Scientist: This site on the quinol monooxygenase YgiN, from Bacteroidota, mixes greasy side chains with charged ones and exposed backbone. How does a binder cover the greasy parts without stranding polar groups away from water?

The target is: MQQLTLAIKFTAPAEKREEFKQILTDLFITISNEKNFVNATIHEGIQNINEFLVYETWNDNLGDFLSIQMKKPYAVQFESTLDALKIVREPAAYSPFAHFGTHKISE

The starting minibinder, of 92 residues, is: SEEEDEELVEKLYPFIAEKLIEAFKKKKEKGEKPPTKKEARKVADKAVDEFAKKNSGGDDPEEMKKLLKKLMKKYHFEDFFDFLFQILLNSQ

Predicted starting complex, target first:
């Protein structure tokens, strides 16, 4: 079974950041139920709070992942949202080879 | 049927992705600049032609190609292509 990690930086306009933060959180609530979903962590920038970093890991390869996920209604809607809110996306793909630690985000 | 169309897209898109990944890999192995978006689109177009020939079932591949182009519009090929291209470019 092949695993895929996407590391995606999103940059939101300041006036849209709170809306996007909620949209991003809601997206991952939805996709965390997908069969091949493993885990994800969403980060807010320390120096620039308009930046968000997502690490998400799936039991899939890149081609199959994109072909399956990009056609789903929530993904189609998310692509439209990125355009409407003028969100900048910078994705990269990785093959995870090690994992350490388990923790929940502190409240 | 819609189910048959979705199954065809689920075979086509990974096939295209495989050709794009290989094209980027070959450029990197040769120490060349990564494909431009225009060059990557030509790779995708060629992959569609190849897929159509393999899956024409004895009919004219041009009829299969027309069907694939229609399905690519319906199933958001441009989003798939743009995202994949960004991933491959940023992962060099």
């Amino acid at each position: 079974m092949q695993q895929l990690t996407l590391a995606i930086k999103f940059t939101a306009p300041a006036e849209k950041r709170e809306e996007f933060k909620q949209i991003l959180t809601d997206l991952f609530i939805t996709i965390s139920n997908e069969k091949n979903f493993v885990n994800a962590t969403i980060h807010e920038g320390i120096q620039n709070i308009n930046e968000f970093l997502v690490y998400e890991t799936w039991n899939d390869n890149l081609g199959d992942f994109l072909s399956i996920q990009m056609k789903k209604p929530y993904a189609v809607q998310f692509e439209s949202t990125l355009d409407a809110l003028k969100i900048v996306r910078e994705p990269a793909a990785y093959s995870p080879f090690a994992h350490f630690g388990t923790h929940k985000i502190s409240e | 049927s819609e189910e048959e169309d979705e199954e065809l897209v689920e075979k086509l898109y990974p096939f295209i992705a495989e050709k794009l990944i290989e094209a980027f890999k070959k450029k990197k192995e040769k120490g060349e600049k990564p494909p431009t978006k225009k060059e990557a689109r030509k790779v995708a177009d060629k992959a569609v032609d190849e897929f159509a020939k393999k899956n024409s079932g004895g009919d004219d591949p041009e009829e299969m190609k027309k069907l694939l182009k229609k399905l690519m519009k319906k199933y958001h090929f441009e989003d798939f292509f743009d995202f994949l291209f960004q991933i491959l470019l940023n992962s060099q």

Colleague: The binder meets the site mainly with helices 1 and 4. All the structures and outcomes here are computed predictions about that interface, not measurements.

Scientist: The first step mutates glutamine 86 to methionine. In helix 4, the glutamine touches target Pro91 and hydrogen-bonds to the backbone of target Arg89. Does the binder attach better?

Colleague: No, it is predicted to attach less well, so the starting design stays. Methionine keeps the proline contact but cannot make that hydrogen bond, which probably explains the loss.

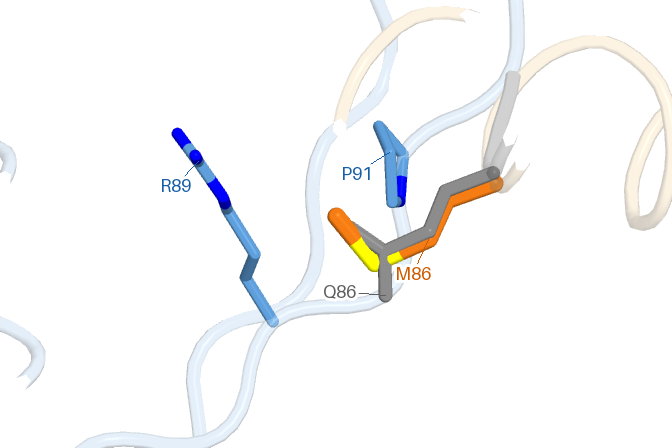
Glutamine 86 to methionine, with the old side chain gray, the new one orange, and target Arg89 and Pro91 blue. Dashes in these pictures mark polar contacts in a single prediction; the text counts only contacts that most of the models share.

Scientist: What's the verdict on glutamine 86 to glutamate together with phenylalanine 80 to methionine? That helix 4 ring rests on target Leu66 and Ser67.

Colleague: Favourable: predicted binding improves, and both mutations carry forward. Met80 lies against target Leu66 and Met70, Glu86 forms a salt bridge with target Arg89, and binder Glu6 gains one with target Lys71. Charge pairing and a more flexible side chain may both help, but their contributions cannot be separated here.

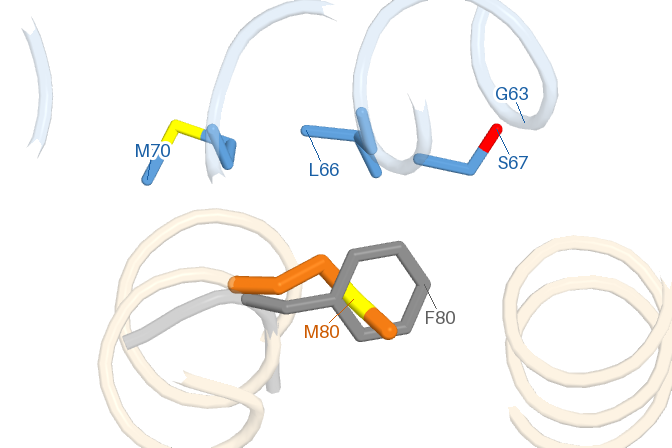
Phenylalanine 80 to methionine, beside target Leu66, Ser67 and Met70.

Scientist: Take that helix 1 partner of target Lys71. Tell me if glutamate 6 to tyrosine compromises binding.

Colleague: Yes, modelled binding is compromised. Tyrosine touches the lysine without pairing with its charge, and binder Glu10 loses its own salt bridge there. That lysine seems to prefer acidic partners.

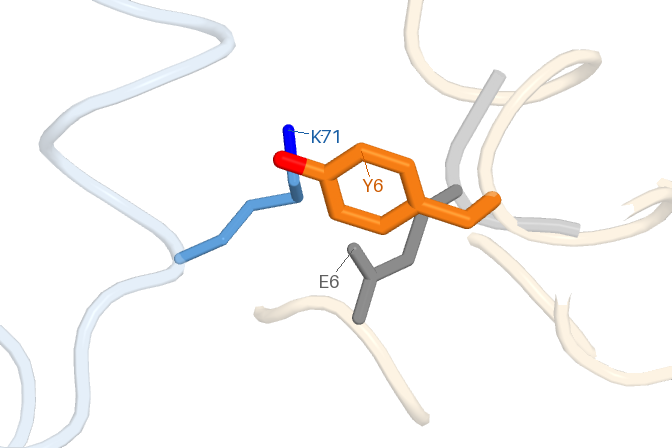
Glutamate 6 to tyrosine, beside target Lys71.

Scientist: Binder Ser91, in helix 4, now has no steady contact. Does serine 91 to glutamine give a better binder than the best design so far?

Colleague: Yes, it's predicted to be the better binder, and it is kept. Glutamine meets target Ala92 and hydrogen-bonds to the backbone of target Ala93, which binder Ile87 also now touches. Its extra length probably brings the strand within reach.

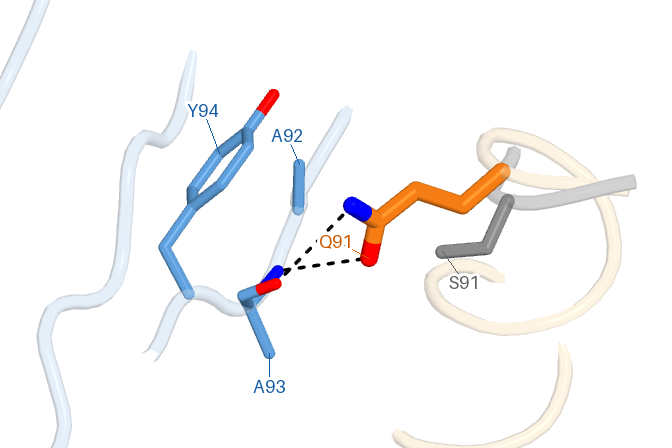
Serine 91 to glutamine, beside target Ala92, Ala93 and Tyr94.

Scientist: Binder Val9, in helix 1, grazes target Ser67, and binder His76, in a loop, touches target Val76. What do valine 9 to tyrosine and histidine 76 to valine together do to affinity?

Colleague: Nothing meaningful; computed affinity holds steady, and the pair is set aside. The tyrosine settles on target Ser67, and the new valine keeps the histidine's contact. Both could be neutral, or they could cancel.

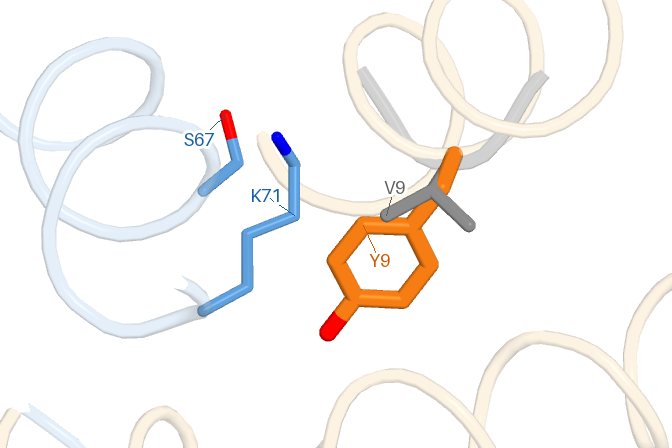
Valine 9 to tyrosine, beside target Ser67 and Lys71.

Scientist: Binder Met80 rests on target Leu66, while binder Glu86 pairs with target Arg89. Is attachment better after methionine 80 to glutamine plus glutamate 86 to phenylalanine?

Colleague: No, it is predicted to be far weaker. Gln80 hydrogen-bonds to the backbone of target Leu66, and Phe86 touches target Glu90 and Pro91. But the salt bridge goes, as does binder Asn90's hydrogen bond to the target backbone. Those losses, or an amide among greasy neighbours, could be responsible.

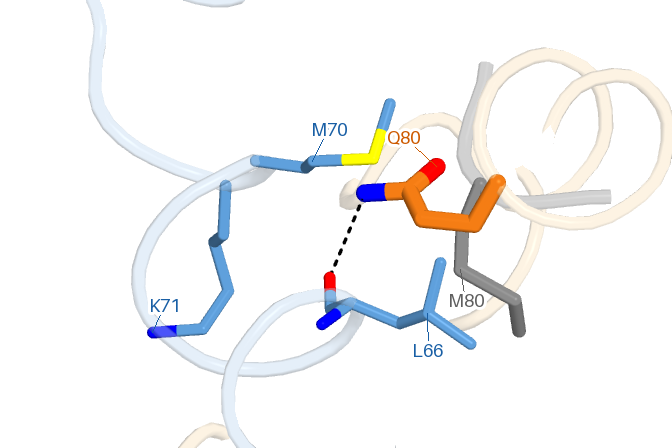
Methionine 80 to glutamine, beside target Leu66, Met70 and Lys71.

Scientist: What's the verdict on leucine 84 to methionine, where helix 4 touches target Leu66?

Colleague: Unfavourable, with weaker predicted binding. Methionine keeps that contact and adds target Leu62, so the contacts don't explain the decline.

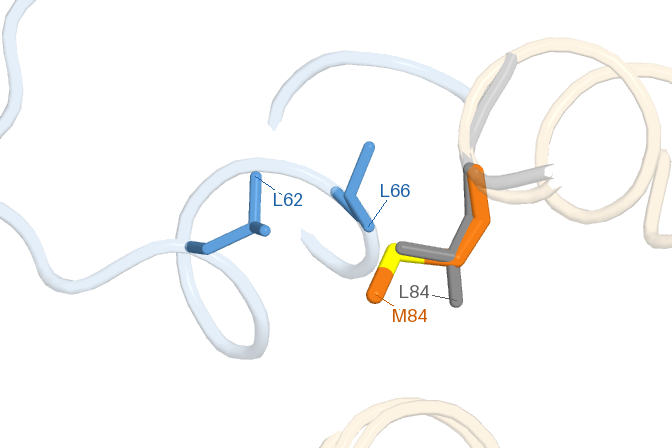
Leucine 84 to methionine, beside target Leu62 and Leu66.

Scientist: Binder Asp79, in helix 4, sits against the like charge of target Glu79. Tell me if aspartate 79 to valine compromises binding.

Colleague: No, modelled binding is intact, though no better, so aspartate stays. Valine removes the repulsion and reaches target Met70, but binder Glu6 loses its salt bridge, perhaps offsetting any gain.

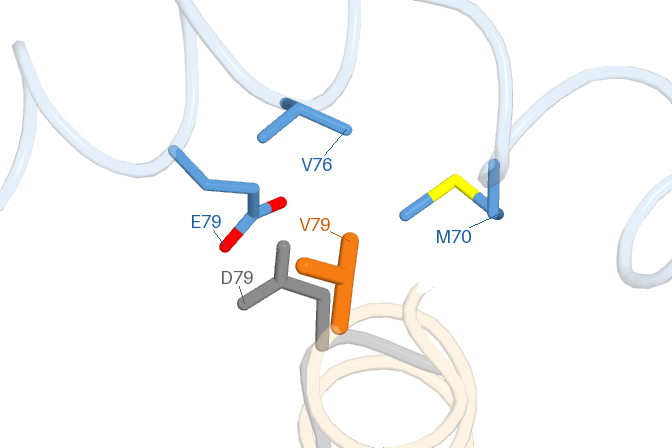
Aspartate 79 to valine, beside target Met70, Val76 and Glu79.

Scientist: In helix 1, Pro14 lies against target Gly63 and Ser67. Does proline 14 to alanine beat the best design so far?

Colleague: No, they're predicted to be on par. Alanine only skims that surface, suggesting the proline's contacts contribute little.

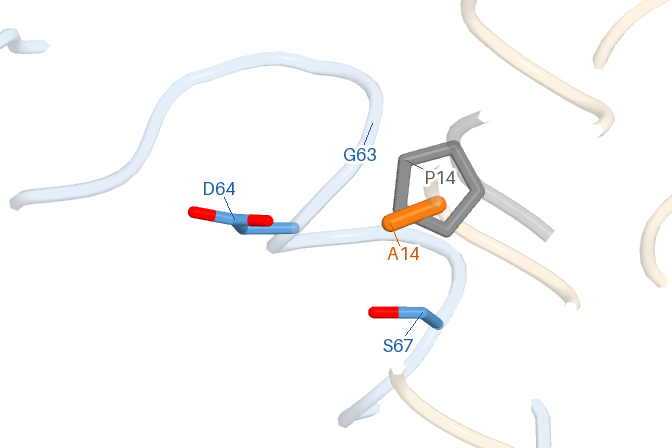
Proline 14 to alanine, beside target Gly63, Asp64 and Ser67.

Scientist: In helix 4, Ile87 sits on target Pro91 and Ala93. What does isoleucine 87 to tyrosine do to affinity?

Colleague: It lowers predicted affinity sharply. The binder cannot be placed reliably, so its new contacts are unknown. Possibly the large, polar-tipped ring doesn't fit against the strand.

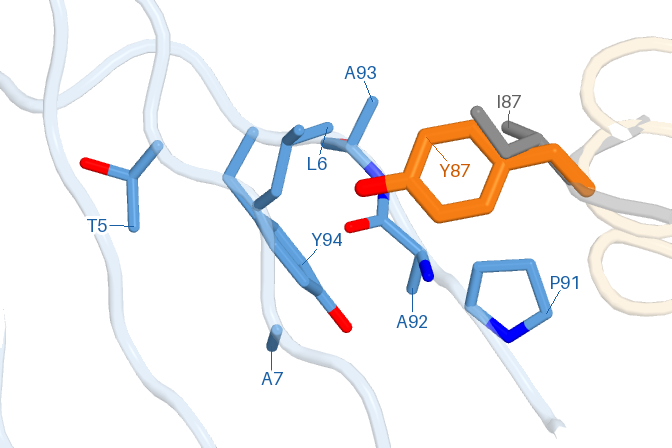
Isoleucine 87 to tyrosine, laid onto the earlier design's pose near target Leu6, Pro91 and Ala93.

Scientist: Binder Glu10 touches target Ile68 and pairs with target Lys71; binder Gln91 bonds to the target backbone at Ala93. Does the binder attach better with glutamate 10 to lysine and glutamine 91 to methionine?

Colleague: No, it is expected to attach less well. Lys10 keeps only target Ile68, while Met91 spreads over target Ala92, Ala93 and Tyr94. The salt bridge and the hydrogen bond both disappear, and either loss might matter.

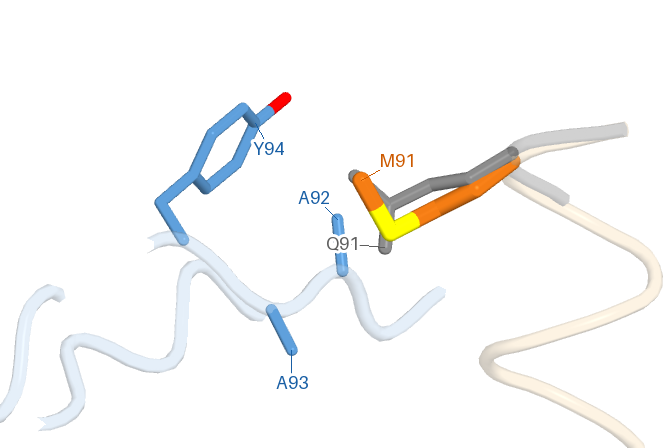
Glutamine 91 to methionine, beside target Ala92, Ala93 and Tyr94.

Scientist: What's the verdict on alanine 17 to serine, where helix 1 just brushes target Leu66?

Colleague: Neutral. Predicted binding is unchanged. Serine makes only glancing contact with target Gly63 and Leu66, and its hydroxyl apparently finds no partner.

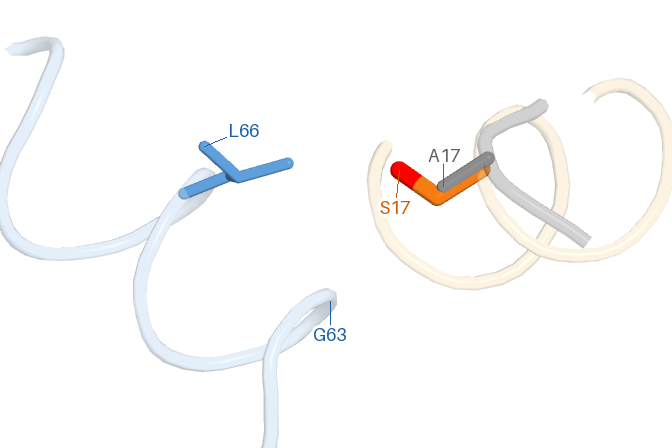
Alanine 17 to serine, beside target Gly63 and Leu66.

Scientist: Phe83, in helix 4, nestles among target Leu6, Ile8, Leu66, Met70, Arg89 and Pro91. Tell me if phenylalanine 83 to isoleucine compromises binding.

Colleague: Yes, severely, in the prediction. Isoleucine loses target Leu6, Ile8 and Pro91, and helix 1 loses some contact with target Ile68 and Lys71. The ring probably spans a hollow between the target's helix and strands that isoleucine cannot fill.

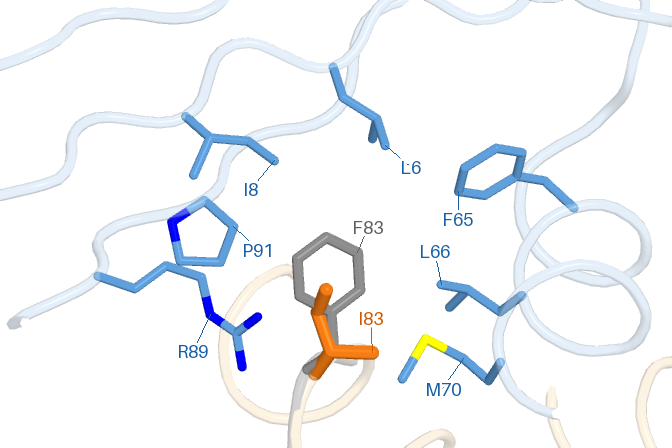
Phenylalanine 83 to isoleucine, among target Leu6, Ile8, Leu66, Met70, Arg89 and Pro91.

Scientist: This step combines glutamate 6 to methionine with aspartate 79 to threonine, replacing the acids beside target Lys71 and Glu79 respectively. Is that a better binder than the best design so far?

Colleague: No, it's predicted to be poorer. Thr79 touches target Met70 and Glu79, while Met6 touches the lysine without a salt bridge. That echoes tyrosine at position 6, though the threonine may share the blame.

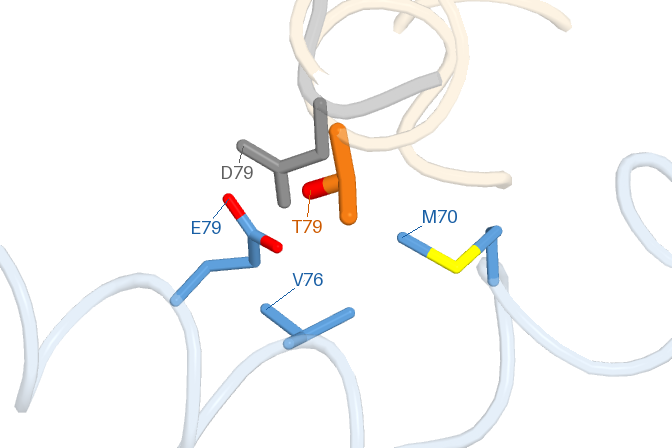
Aspartate 79 to threonine, beside target Met70, Val76 and Glu79.

Scientist: Back at the binder's faint contact with target Leu66, what does alanine 17 to leucine do to affinity?

Colleague: Nothing meaningful; expected affinity holds steady. Leucine reaches target Leu62 and Leu66, but with serine also neutral, this position looks peripheral.

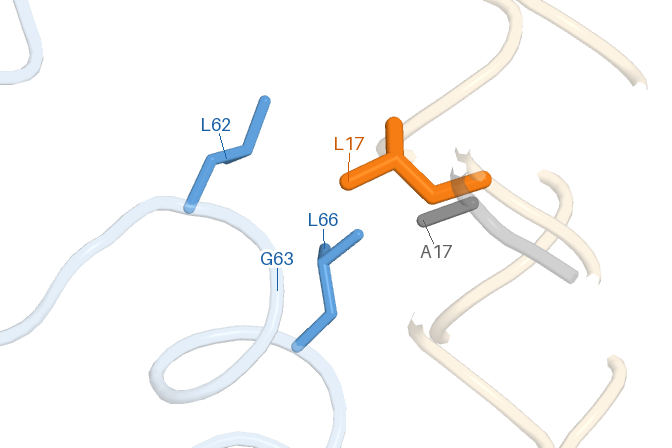
Alanine 17 to leucine, beside target Leu62, Gly63 and Leu66.

Scientist: Tyr13, in helix 1, leans on target Ser67. Does the binder attach better after tyrosine 13 to leucine?

Colleague: No, about as before in the model, so tyrosine stays. Leucine makes the same contact, which apparently needs no aromatic ring.

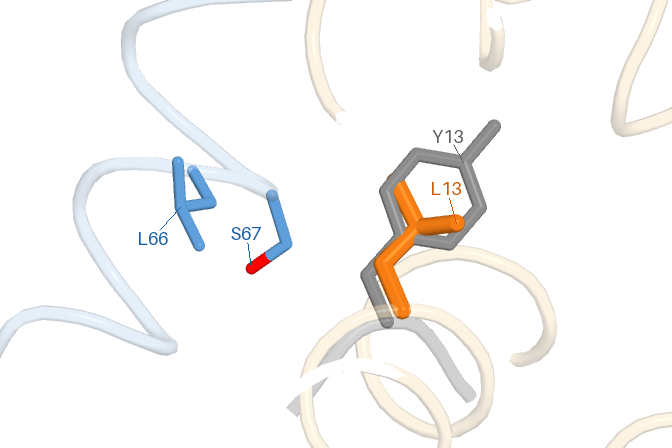
Tyrosine 13 to leucine, beside target Leu66 and Ser67.

Scientist: What's the verdict on glutamate 86 to methionine, replacing the binder's salt-bridge partner for target Arg89?

Colleague: Unfavourable, with weaker computed binding. Methionine lies along target Arg89 and Pro91 but offers no charge. As a lone mutation, it supports the idea that the salt bridge matters.

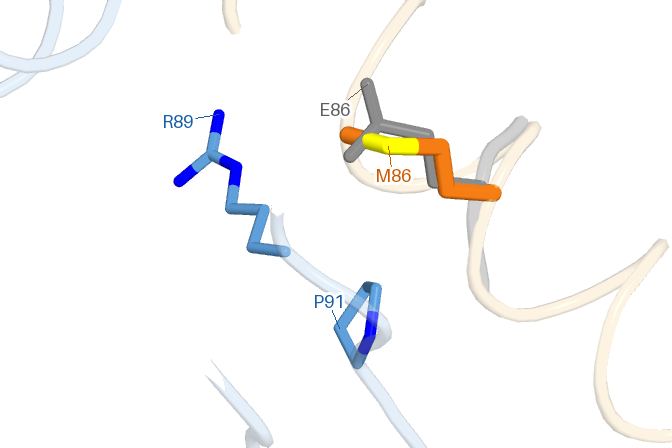
Glutamate 86 to methionine, beside target Arg89 and Pro91.

Scientist: Binder Val9 still hardly reaches target Ser67. Tell me if valine 9 to tyrosine, on its own, compromises binding.

Colleague: It doesn't; it strengthens predicted binding and joins the best design so far. The ring rests on target Ser67, and binder Tyr13 now meets target Leu66, so helix 1 may sit more snugly. In hindsight, histidine 76 to valine probably masked this gain.

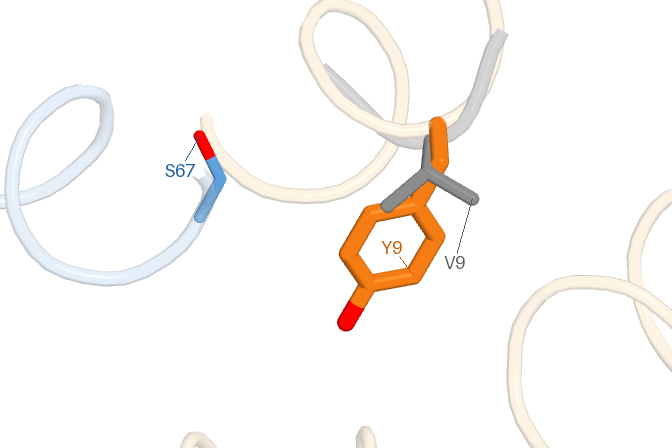
Valine 9 to tyrosine, beside target Ser67.

Scientist: Binder Ile87 now touches target Leu62, Pro91, Ala92 and Ala93. Does isoleucine 87 to glutamine give a better binder?

Colleague: No, it's predicted to be far poorer, with no trustworthy placement from which to read contacts. Together with tyrosine, this suggests the spot needs a compact, nonpolar side chain.

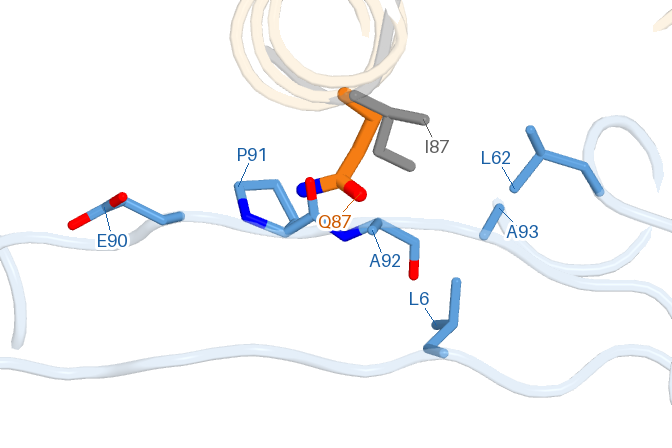
Isoleucine 87 to glutamine, laid onto the earlier design's pose near target Leu62, Pro91, Ala92 and Ala93.

Scientist: Which design comes out best overall?

Colleague: The one carrying valine 9 to tyrosine, phenylalanine 80 to methionine, glutamine 86 to glutamate and serine 91 to glutamine. It is predicted to bind far better than the start, with a confidently modelled interface.

Its sequence is: SEEEDEELYEKLYPFIAEKLIEAFKKKKEKGEKPPTKKEARKVADKAVDEFAKKNSGGDDPEEMKKLLKKLMKKYHFEDMFDFLFEILLNQQ

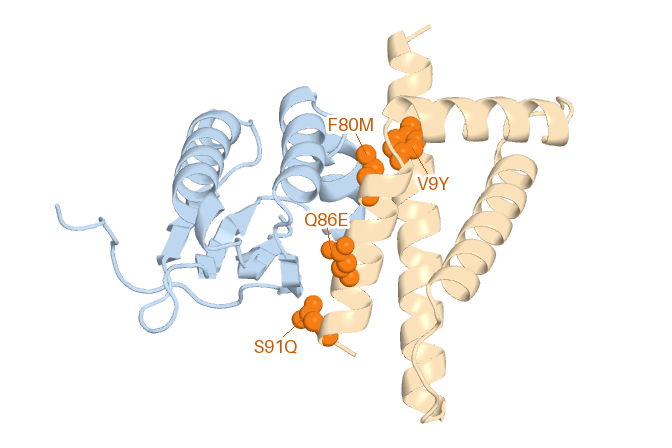
The final complex, with the target pale blue, the binder pale orange, and side chains that differ from the start as orange spheres.

Scientist: So what does this target want from a binder?

Colleague: The predictions favour a nonpolar centre on helix 4: a phenylalanine ring at binder position 83 reaching target Leu6 and Ile8, and a compact isoleucine at 87 against the strand. Beside them, leucine is preferred to methionine at 84. Methionine suits 80, although no step isolates its benefit.

Around that centre, they favour matched polar partners: binder Glu86 for target Arg89, binder Glu6 and probably Glu10 for target Lys71, and binder Gln91 for the backbone of target Ala93. Tyrosine at binder position 9 adds useful coverage when His76 is retained. Binder positions 13, 14, 17 and 79 tolerate the single mutations tried, without gain.

Above all, the predictions argue against shrinking position 83 or putting bulky or polar groups at 87. They also generally disfavour trading a salt bridge or backbone hydrogen bond for greasy contact alone.